User: The target is the ribonuclease VapC, with this sequence: MIGLDTNVLVRYLAQDDPRQSALATRLMEGLSVSAPGYVSQVSLVELVWVLTSCYRLPKAELVALLETLLRSQELVIERADLAWKALHRFSVANADFADCLIERSADSAGCEKVMTFDAKAARTAGMHLLEG

The starting design is a 93-residue minibinder: SSLRDLRDRTAEVIRQLQLPKLEVVGDEFGYDVEVELVEGTNAAGFAFYRPGDEEPSGIMPLGDLVEFLEQGDDFDEAFREFVVGFIERVAAQ

Computed backbone of the complex, before any changes:
């Protein structure tokens, strides 16, 4: 099993660097159920951030992309159960994916609530605004 | 495979999102911009043409643009800075 960092996933998905995208494609095409690639929660969040901020990928494309990654038998995604729950919130609410995953992860750990200074996260990601 | 289909779709969406922004900057400097595959690869670049030319003045690889953007705090300003710099280099040839 081989770990895949954000940059490998970006080169593969964006096909934006002649050499590195070809290398990433070769690596990804060599993955299988018996020899999968591993994607950490950190890499998944960073991937969404890069595709949003640098590539301006619209939300509908990000949702479809995440769903395809999570369904892929060639990939093992860290706590895929939490990623699926976060993806659902992300798909139906005006919430950032990272905020959704923070909240779902805290819920899984038995937290009664997640506190934030971010009004948007409180409104859309199930967090609670910390205020005076 | 589903991963390859995702790759092909994602890459195409990204190229089509960047092209209009590049066309705006290119037009300000008298260039037409088109998507072209980088020779010998599956990666796309953006070819900058003077009006009436059959050969591009230069081809900007998408990865060079994005690498620059990843280093900046204001992606819109960084986008323009990189593209103008590329145009100036091409024009100086």

What kind of site does it cover?

Expert: The site combines a largely hydrophobic helical surface, including target Leu13, Tyr55, Leu65 and Leu69, with a polar loop running from target Gln15 to Pro18. The binder lays its first helix across the helical surface, while a loop and its other helices add contacts. All structures and binding effects here are computed predictions, not measurements. Each variant is compared with the working design, the best one so far.

User: What does Ser1→Met do at the binder's N-terminus?

Expert: Predicted binding is essentially unchanged. Ser1 has no lasting contact, and methionine only grazes target Ala64 and Thr68. The starting sequence remains the working design.

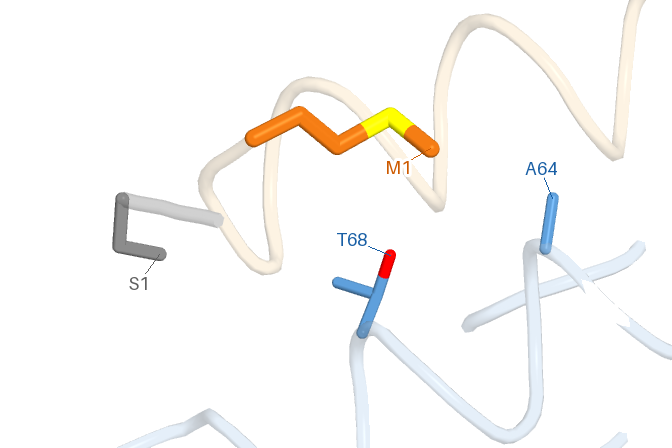
Ser1→Met near target Ala64 and Thr68, with the old binder overlaid on the new pose, the old side chain gray, the new one orange and target residues blue. Only one of the repeated predictions is pictured each time, with dashes for its possible hydrogen bonds; some don't hold up in repeat predictions, and the text doesn't count them.

User: And Thr41→Leu, in a binder loop?

Expert: It is predicted to diminish binding, so threonine stays. Thr41 rests against target Pro18, whereas leucine finds no steady partner. Binder Val38 also leaves that proline, and binder Arg7 loses its hydrogen bond to target Thr25. A new salt bridge from binder Asp74 to target Arg56 apparently cannot compensate.

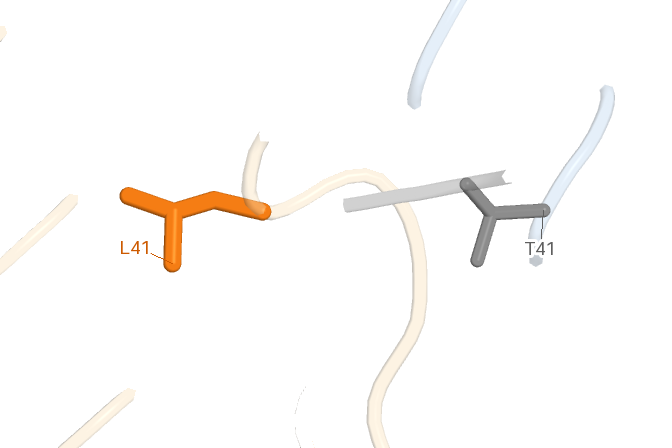
Thr41→Leu in overlay, with no target residue close enough to draw.

User: What about Ser2→Thr, at the start of the first helix?

Expert: By the model, this variant is about as likely to bind. Serine skims target Thr68 and Ser72, and threonine skims only the former, so the added methyl seems to have little to do. It is not adopted.

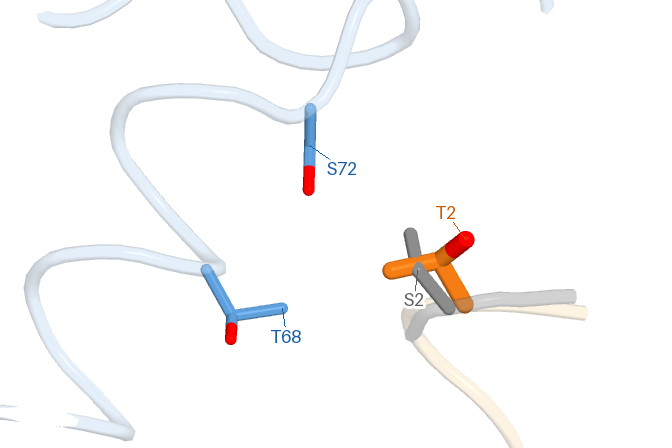
Ser2→Thr beside target Thr68 and Ser72.

User: How does Arg7→His fare, further along that helix?

Expert: It is predicted to diminish binding sharply. Arg7 lies against target Tyr12 and Gln15 and hydrogen-bonds to target Thr25. With histidine, the binder cannot be placed reliably. The shorter ring probably cannot match arginine's combination of reach and packing, and Arg7 stays.

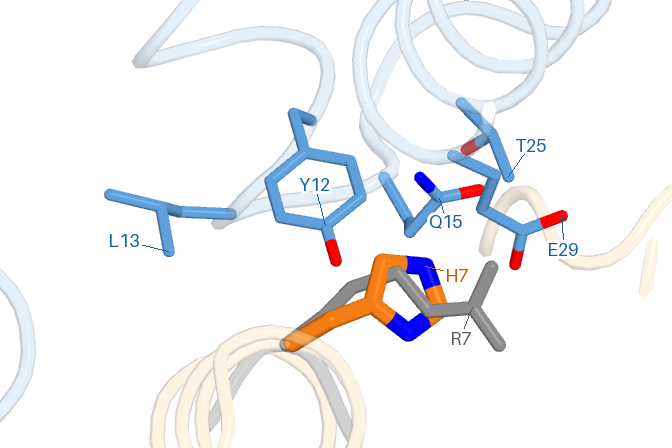
Arg7→His with target Tyr12, Leu13, Gln15, Thr25 and Glu29.

User: And Ile59→Val, in the third strand?

Expert: The model makes this variant less likely to bind, and it is dropped. Neither side chain holds a target contact. Binder Arg7 loses its hydrogen bond to target Thr25, so the effect may be indirect, through the binder's own packing.

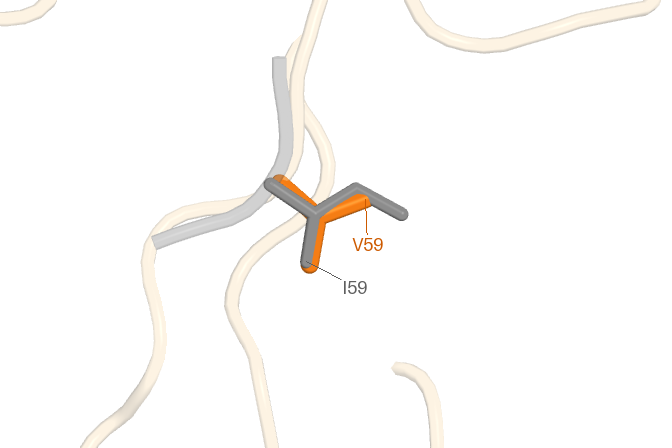
Ile59→Val, with no target residue within drawing distance.

User: What happens with Leu3→Met, Val38→Tyr and Asn42→Tyr together?

Expert: This variant is far less likely to bind, by the model, and none of its mutations is kept. In the working design, Leu3 of the first helix nestles against target Ser72, Glu74 and Leu75. In the binder's loop, Val38 meets target Pro18 and Asn42 brushes target Gln15. The tyrosines might crowd that region, but the variant has no trustworthy pose, and no single mutation can be blamed.

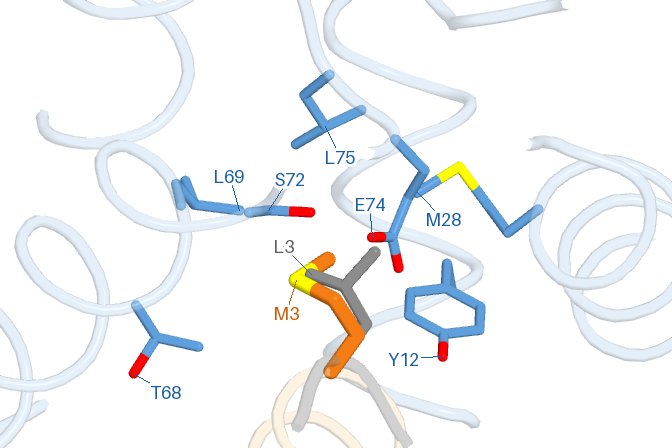
Leu3→Met among target residues including Tyr12, Ser72, Glu74 and Leu75.

User: What does Gln18→Glu do in the first helix?

Expert: Predicted binding diminishes. Gln18 hydrogen-bonds to the backbone of target Tyr55, while glutamate merely skims target Cys54 and Tyr55. A plausible reason is that an amide can donate a hydrogen bond and a carboxylate cannot. The bond from binder Arg7 to target Thr25 also goes. Glutamine is retained.

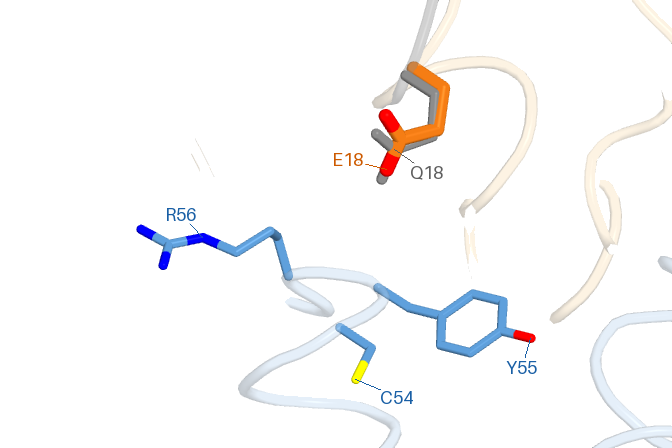
Gln18→Glu beside target Cys54, Tyr55 and Arg56.

User: And Asp53→Glu, in a binder loop?

Expert: It is predicted to boost binding, and Glu53 enters the working design. Neither residue has a steady target contact. Elsewhere, binder Leu17 gains packing against target Arg56, and binder Lys21 no longer holds its positive charge near that arginine. This may ease repulsion, though the contacts do not explain how the mutation brings it about.

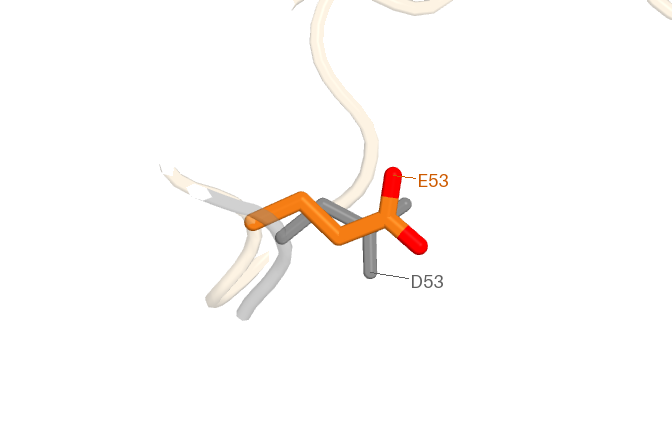
Asp53→Glu in overlay, with no target residue near enough to show.

User: How about Leu6→Phe, Thr41→Ile and Glu70→Met?

Expert: Together they are predicted to diminish binding greatly, and all are discarded. Leu6, in the first helix, fits against target Leu13, Leu65, Thr68 and Leu69; phenylalanine loses the first and last of these and picks up target Ala64. Binder residue 41 moves from target Pro18 to Ala22, and binder residue 70 from target Cys54 to Trp49 and Val50. Binder Leu3 and Arg4 lose their backbone hydrogen bonds to target Tyr12. This suggests a shifted binder, without isolating a cause.

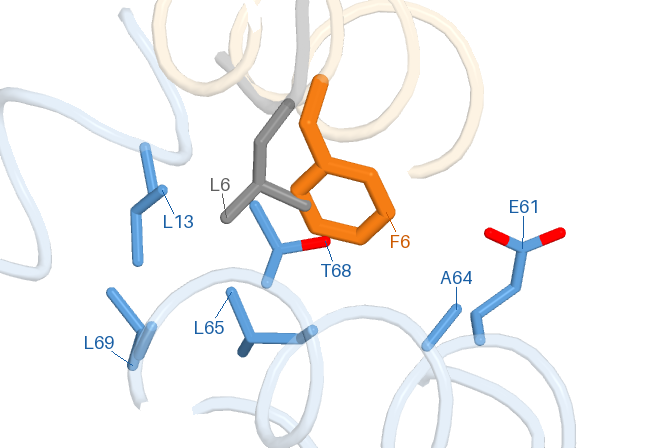
Leu6→Phe among target residues including Leu13, Ala64, Leu65, Thr68 and Leu69.

User: What comes of Ala11→Ser, midway along the first helix?

Expert: Binding becomes less likely, by the model, so alanine stays. Both residues make a backbone hydrogen bond with target Leu13 and sit against target Ala14 and Gln15. Binder Leu17 leaves target Arg56, but other contacts form, so there is no clear explanation. Burying a hydroxyl in this close fit may be costly.

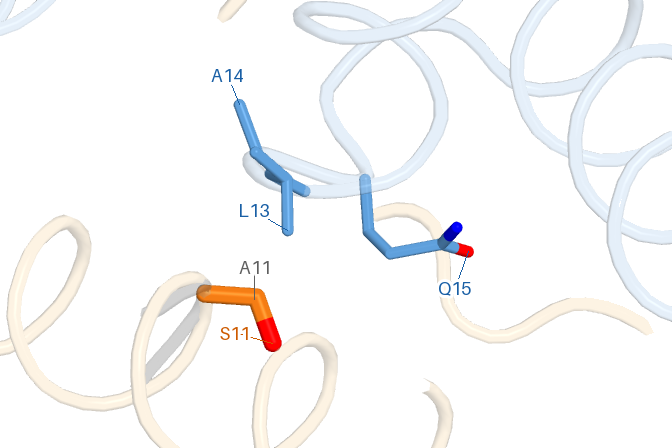
Ala11→Ser with target Leu13, Ala14 and Gln15.

User: And Val25→Ile, late in that helix?

Expert: Predicted binding holds level, and the mutation is not carried forward. Neither residue engages the target. Gains elsewhere, such as a salt bridge from binder Arg7 to target Glu29, may offset losses such as binder Glu70's packing against target Cys54.

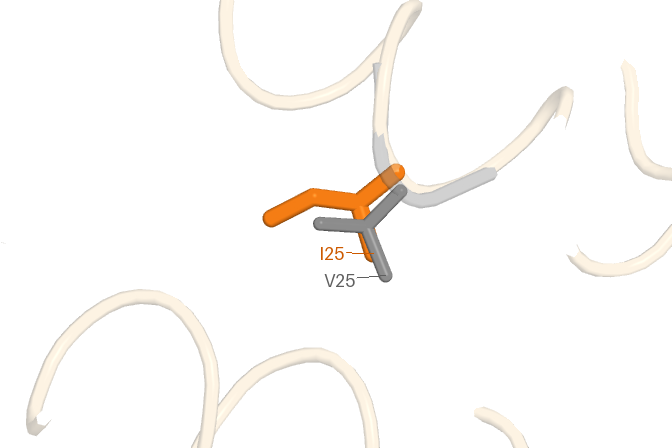
Val25→Ile in overlay, with no target residue in drawing range.

User: What about combining Ser2→Thr, Lys21→Arg and Gly45→Ala?

Expert: The combination is predicted to boost binding, and all three join Glu53 in the working design. Thr2 grazes target Thr68 as serine does, while binder positions 21, in the first helix, and 45, in the second strand, have no steady contact before or after. Elsewhere, binder Gln18 gains a hydrogen bond to target Tyr55's backbone, binder Asn42 settles against target Gln15, and binder Phe75 replaces Leu17 against target Arg56. The benefit looks indirect and cannot be assigned to one mutation.

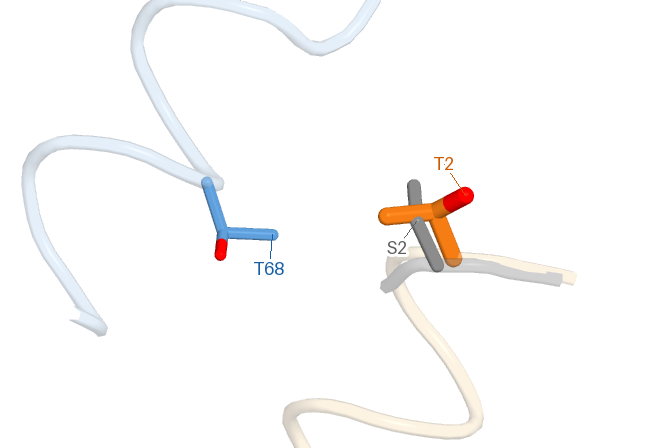
Ser2→Thr next to target Thr68.

User: How do Ala11→Ser, Val66→Ala and Asp76→Glu fare?

Expert: This variant is less likely to bind, by the model, and is set aside. Ser11 keeps the backbone bond with target Leu13, Ala66 in the second helix still meets target Tyr55, and position 76 in the third helix has no lasting contact either way. These contacts explain little. Ala11→Ser may contribute, given its earlier result alone.

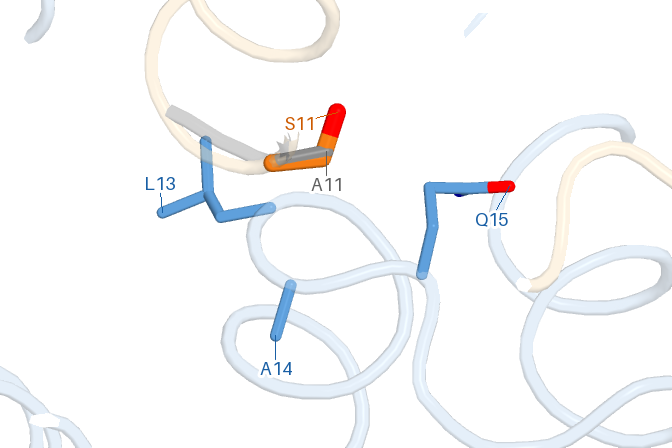
Ala11→Ser in the combined variant, beside target Leu13, Ala14 and Gln15.

User: And Val66→Ala by itself?

Expert: Alone, it is predicted to diminish binding. Valine presses against target Tyr55, which alanine here hardly reaches. Binder Thr41, Glu70 and Phe75 also lose their packing, although binder Asp76 gains a salt bridge with target Arg56. Valine's branched bulk probably helps seat this side of the binder, and it stays.

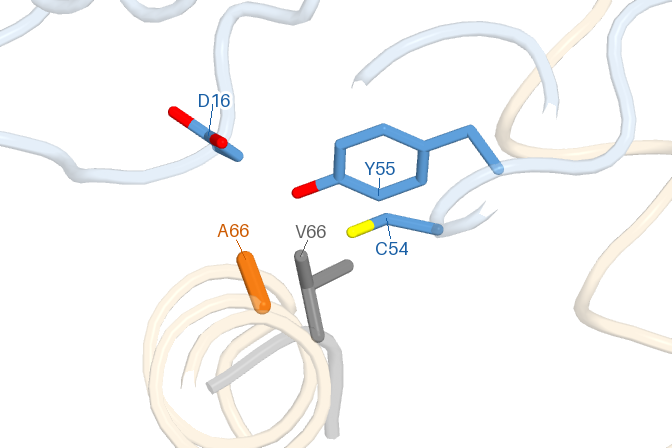
Val66→Ala with target Asp16, Cys54 and Tyr55.

User: What does Leu6→Ala do?

Expert: It diminishes predicted binding and is not kept. Alanine retains target Thr68 but loses target Leu13, Leu65 and Leu69, presumably leaving that hydrophobic patch underfilled. The backbone hydrogen bonds from binder Leu3 and Arg4 to target Tyr12 disappear too.

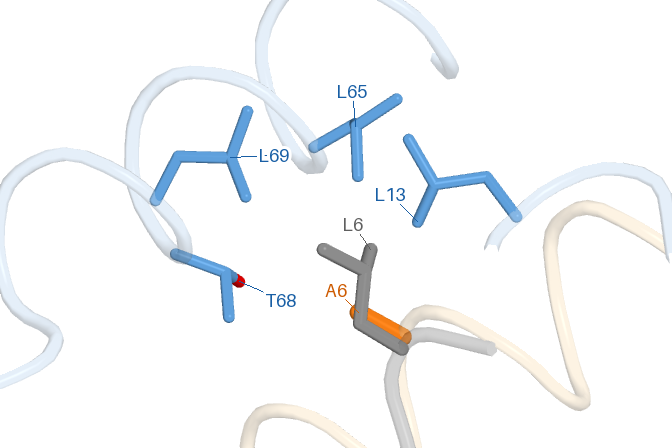
Leu6→Ala facing target Leu13, Leu65, Thr68 and Leu69.

User: What about Leu3→Lys, Leu6→Lys and Gln18→Tyr, all in the first helix?

Expert: By the model, binding is far less likely, so the working design stands. Lys3 forms a salt bridge with target Glu74 but gives up target Ser72 and Leu75, and Lys6 loses target Leu13 and Leu69. Tyr18 leans on target Tyr55, its hydrogen bond going instead to target Cys54's backbone. Putting charges on a leucine-rich surface is a likely cost, though the mutations are not separated here.

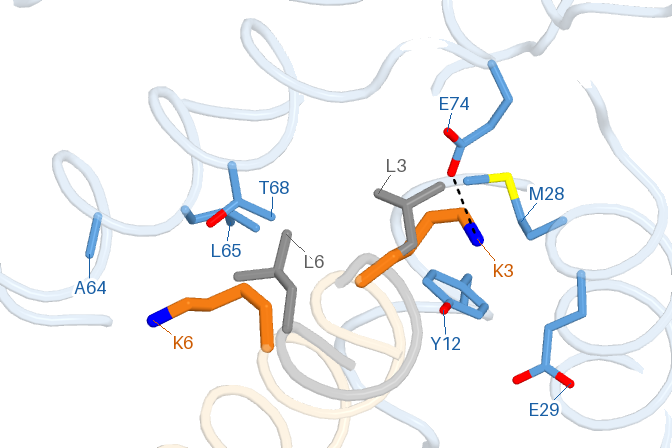
Leu3→Lys and Leu6→Lys with target residues including Tyr12, Met28, Leu65, Thr68 and Glu74.

User: And Thr10→Ile, in the same helix?

Expert: The predicted effect on binding is negligible. Threonine touches target Leu13, and isoleucine adds target Leu57 and Leu65. A hydrophobic side chain suits those neighbours, but the contacts do not explain why the extra packing brings no gain. Thr10 remains.

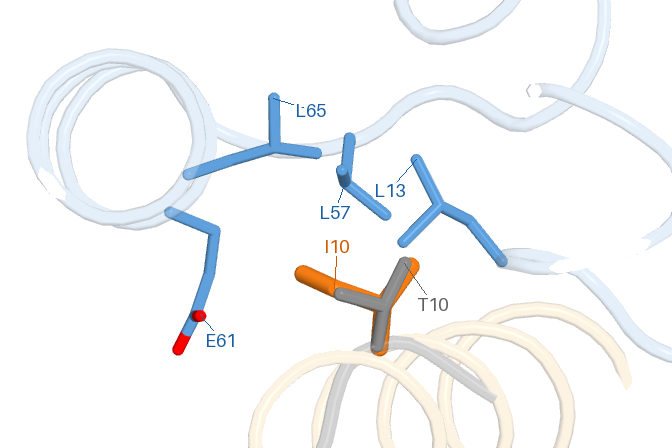
Thr10→Ile amid target Leu13, Leu57, Glu61 and Leu65.

User: What happens with Val13→Asn, Ala43→Ser and Gly63→Asp?

Expert: They are predicted to diminish binding severely, and none is adopted. In the first helix, Asn13 trades valine's packing against target Leu57 and Glu61 for a hydrogen bond to that glutamate. In the loop, Ser43 keeps target Pro18, leaves target Asp17 and bonds to target Gln15's backbone, while binder Ala44 loses its own backbone bond there. Asp63, in the second helix, keeps glycine's backbone bond with target Asp16 but puts a negative charge beside target Asp17. Repulsion and lost packing could both contribute.

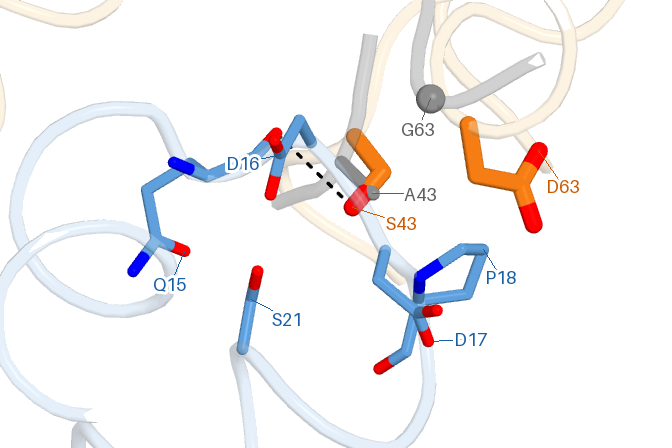
Ala43→Ser and Gly63→Asp near target Gln15, Asp16, Asp17, Pro18 and Ser21.

User: What does Ser1→Met do in the current working design?

Expert: Here it is predicted to diminish binding, so serine stays. Methionine rests on target Thr68, where serine has no steady contact. That does not explain the decline, and the earlier neutral result suggests that the effect depends on the surrounding sequence.

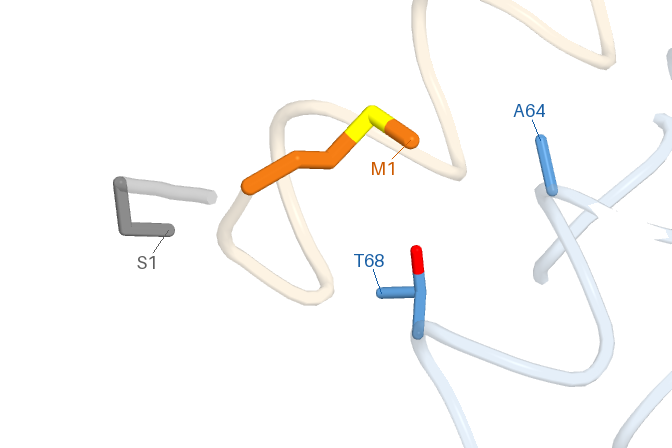
Ser1→Met in overlay, beside target Ala64 and Thr68.

User: Which design is best overall?

Expert: The one carrying Ser2→Thr, Lys21→Arg, Gly45→Ala and Asp53→Glu. By the model, it is far more likely to bind than the starting design, and its interface is predicted with confidence.

Its sequence is: STLRDLRDRTAEVIRQLQLPRLEVVGDEFGYDVEVELVEGTNAAAFAFYRPGEEEPSGIMPLGDLVEFLEQGDDFDEAFREFVVGFIERVAAQ

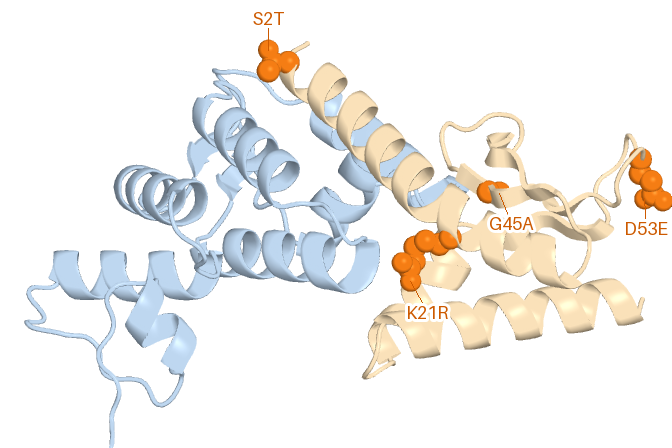
The final complex, with the target pale blue, the binder pale orange and side chains that differ from the start as orange spheres.

User: What does this target want from a binder?

Expert: The predictions favor a first helix with a mostly aliphatic face. Binder Leu3 covers target Leu75, binder Leu6 fills the patch of target Leu13, Leu65 and Leu69, and binder Val13, Ile14 and Leu17 gather around target Leu57. Binder position 10 accepts threonine or isoleucine, while position 11 favors alanine over serine.

Long polar side chains border that face. Binder Arg7 reaches target Thr25, binder Gln18 bonds to target Tyr55's backbone, and binder Arg4 and Arg9 pair with target Glu29 and Glu61, though those pairs are untested by mutation. Beyond the helix, the predictions favor binder Thr41 against target Pro18 and binder Val66 against target Tyr55, with the binder's small Ala44 and Gly63 making backbone bonds to target Gln15 and Asp16.

They argue against shrinking binder Leu6 or Val66, or swapping binder Arg7 for histidine or Gln18 for glutamate. Combined variants warn, less specifically, against charged or aromatic residues on the leucine patch, bulky residues in the contacting loop, and an acid beside target Asp17. The predicted gains come from conservative mutations at or beyond the interface's edge that leave its central residues intact.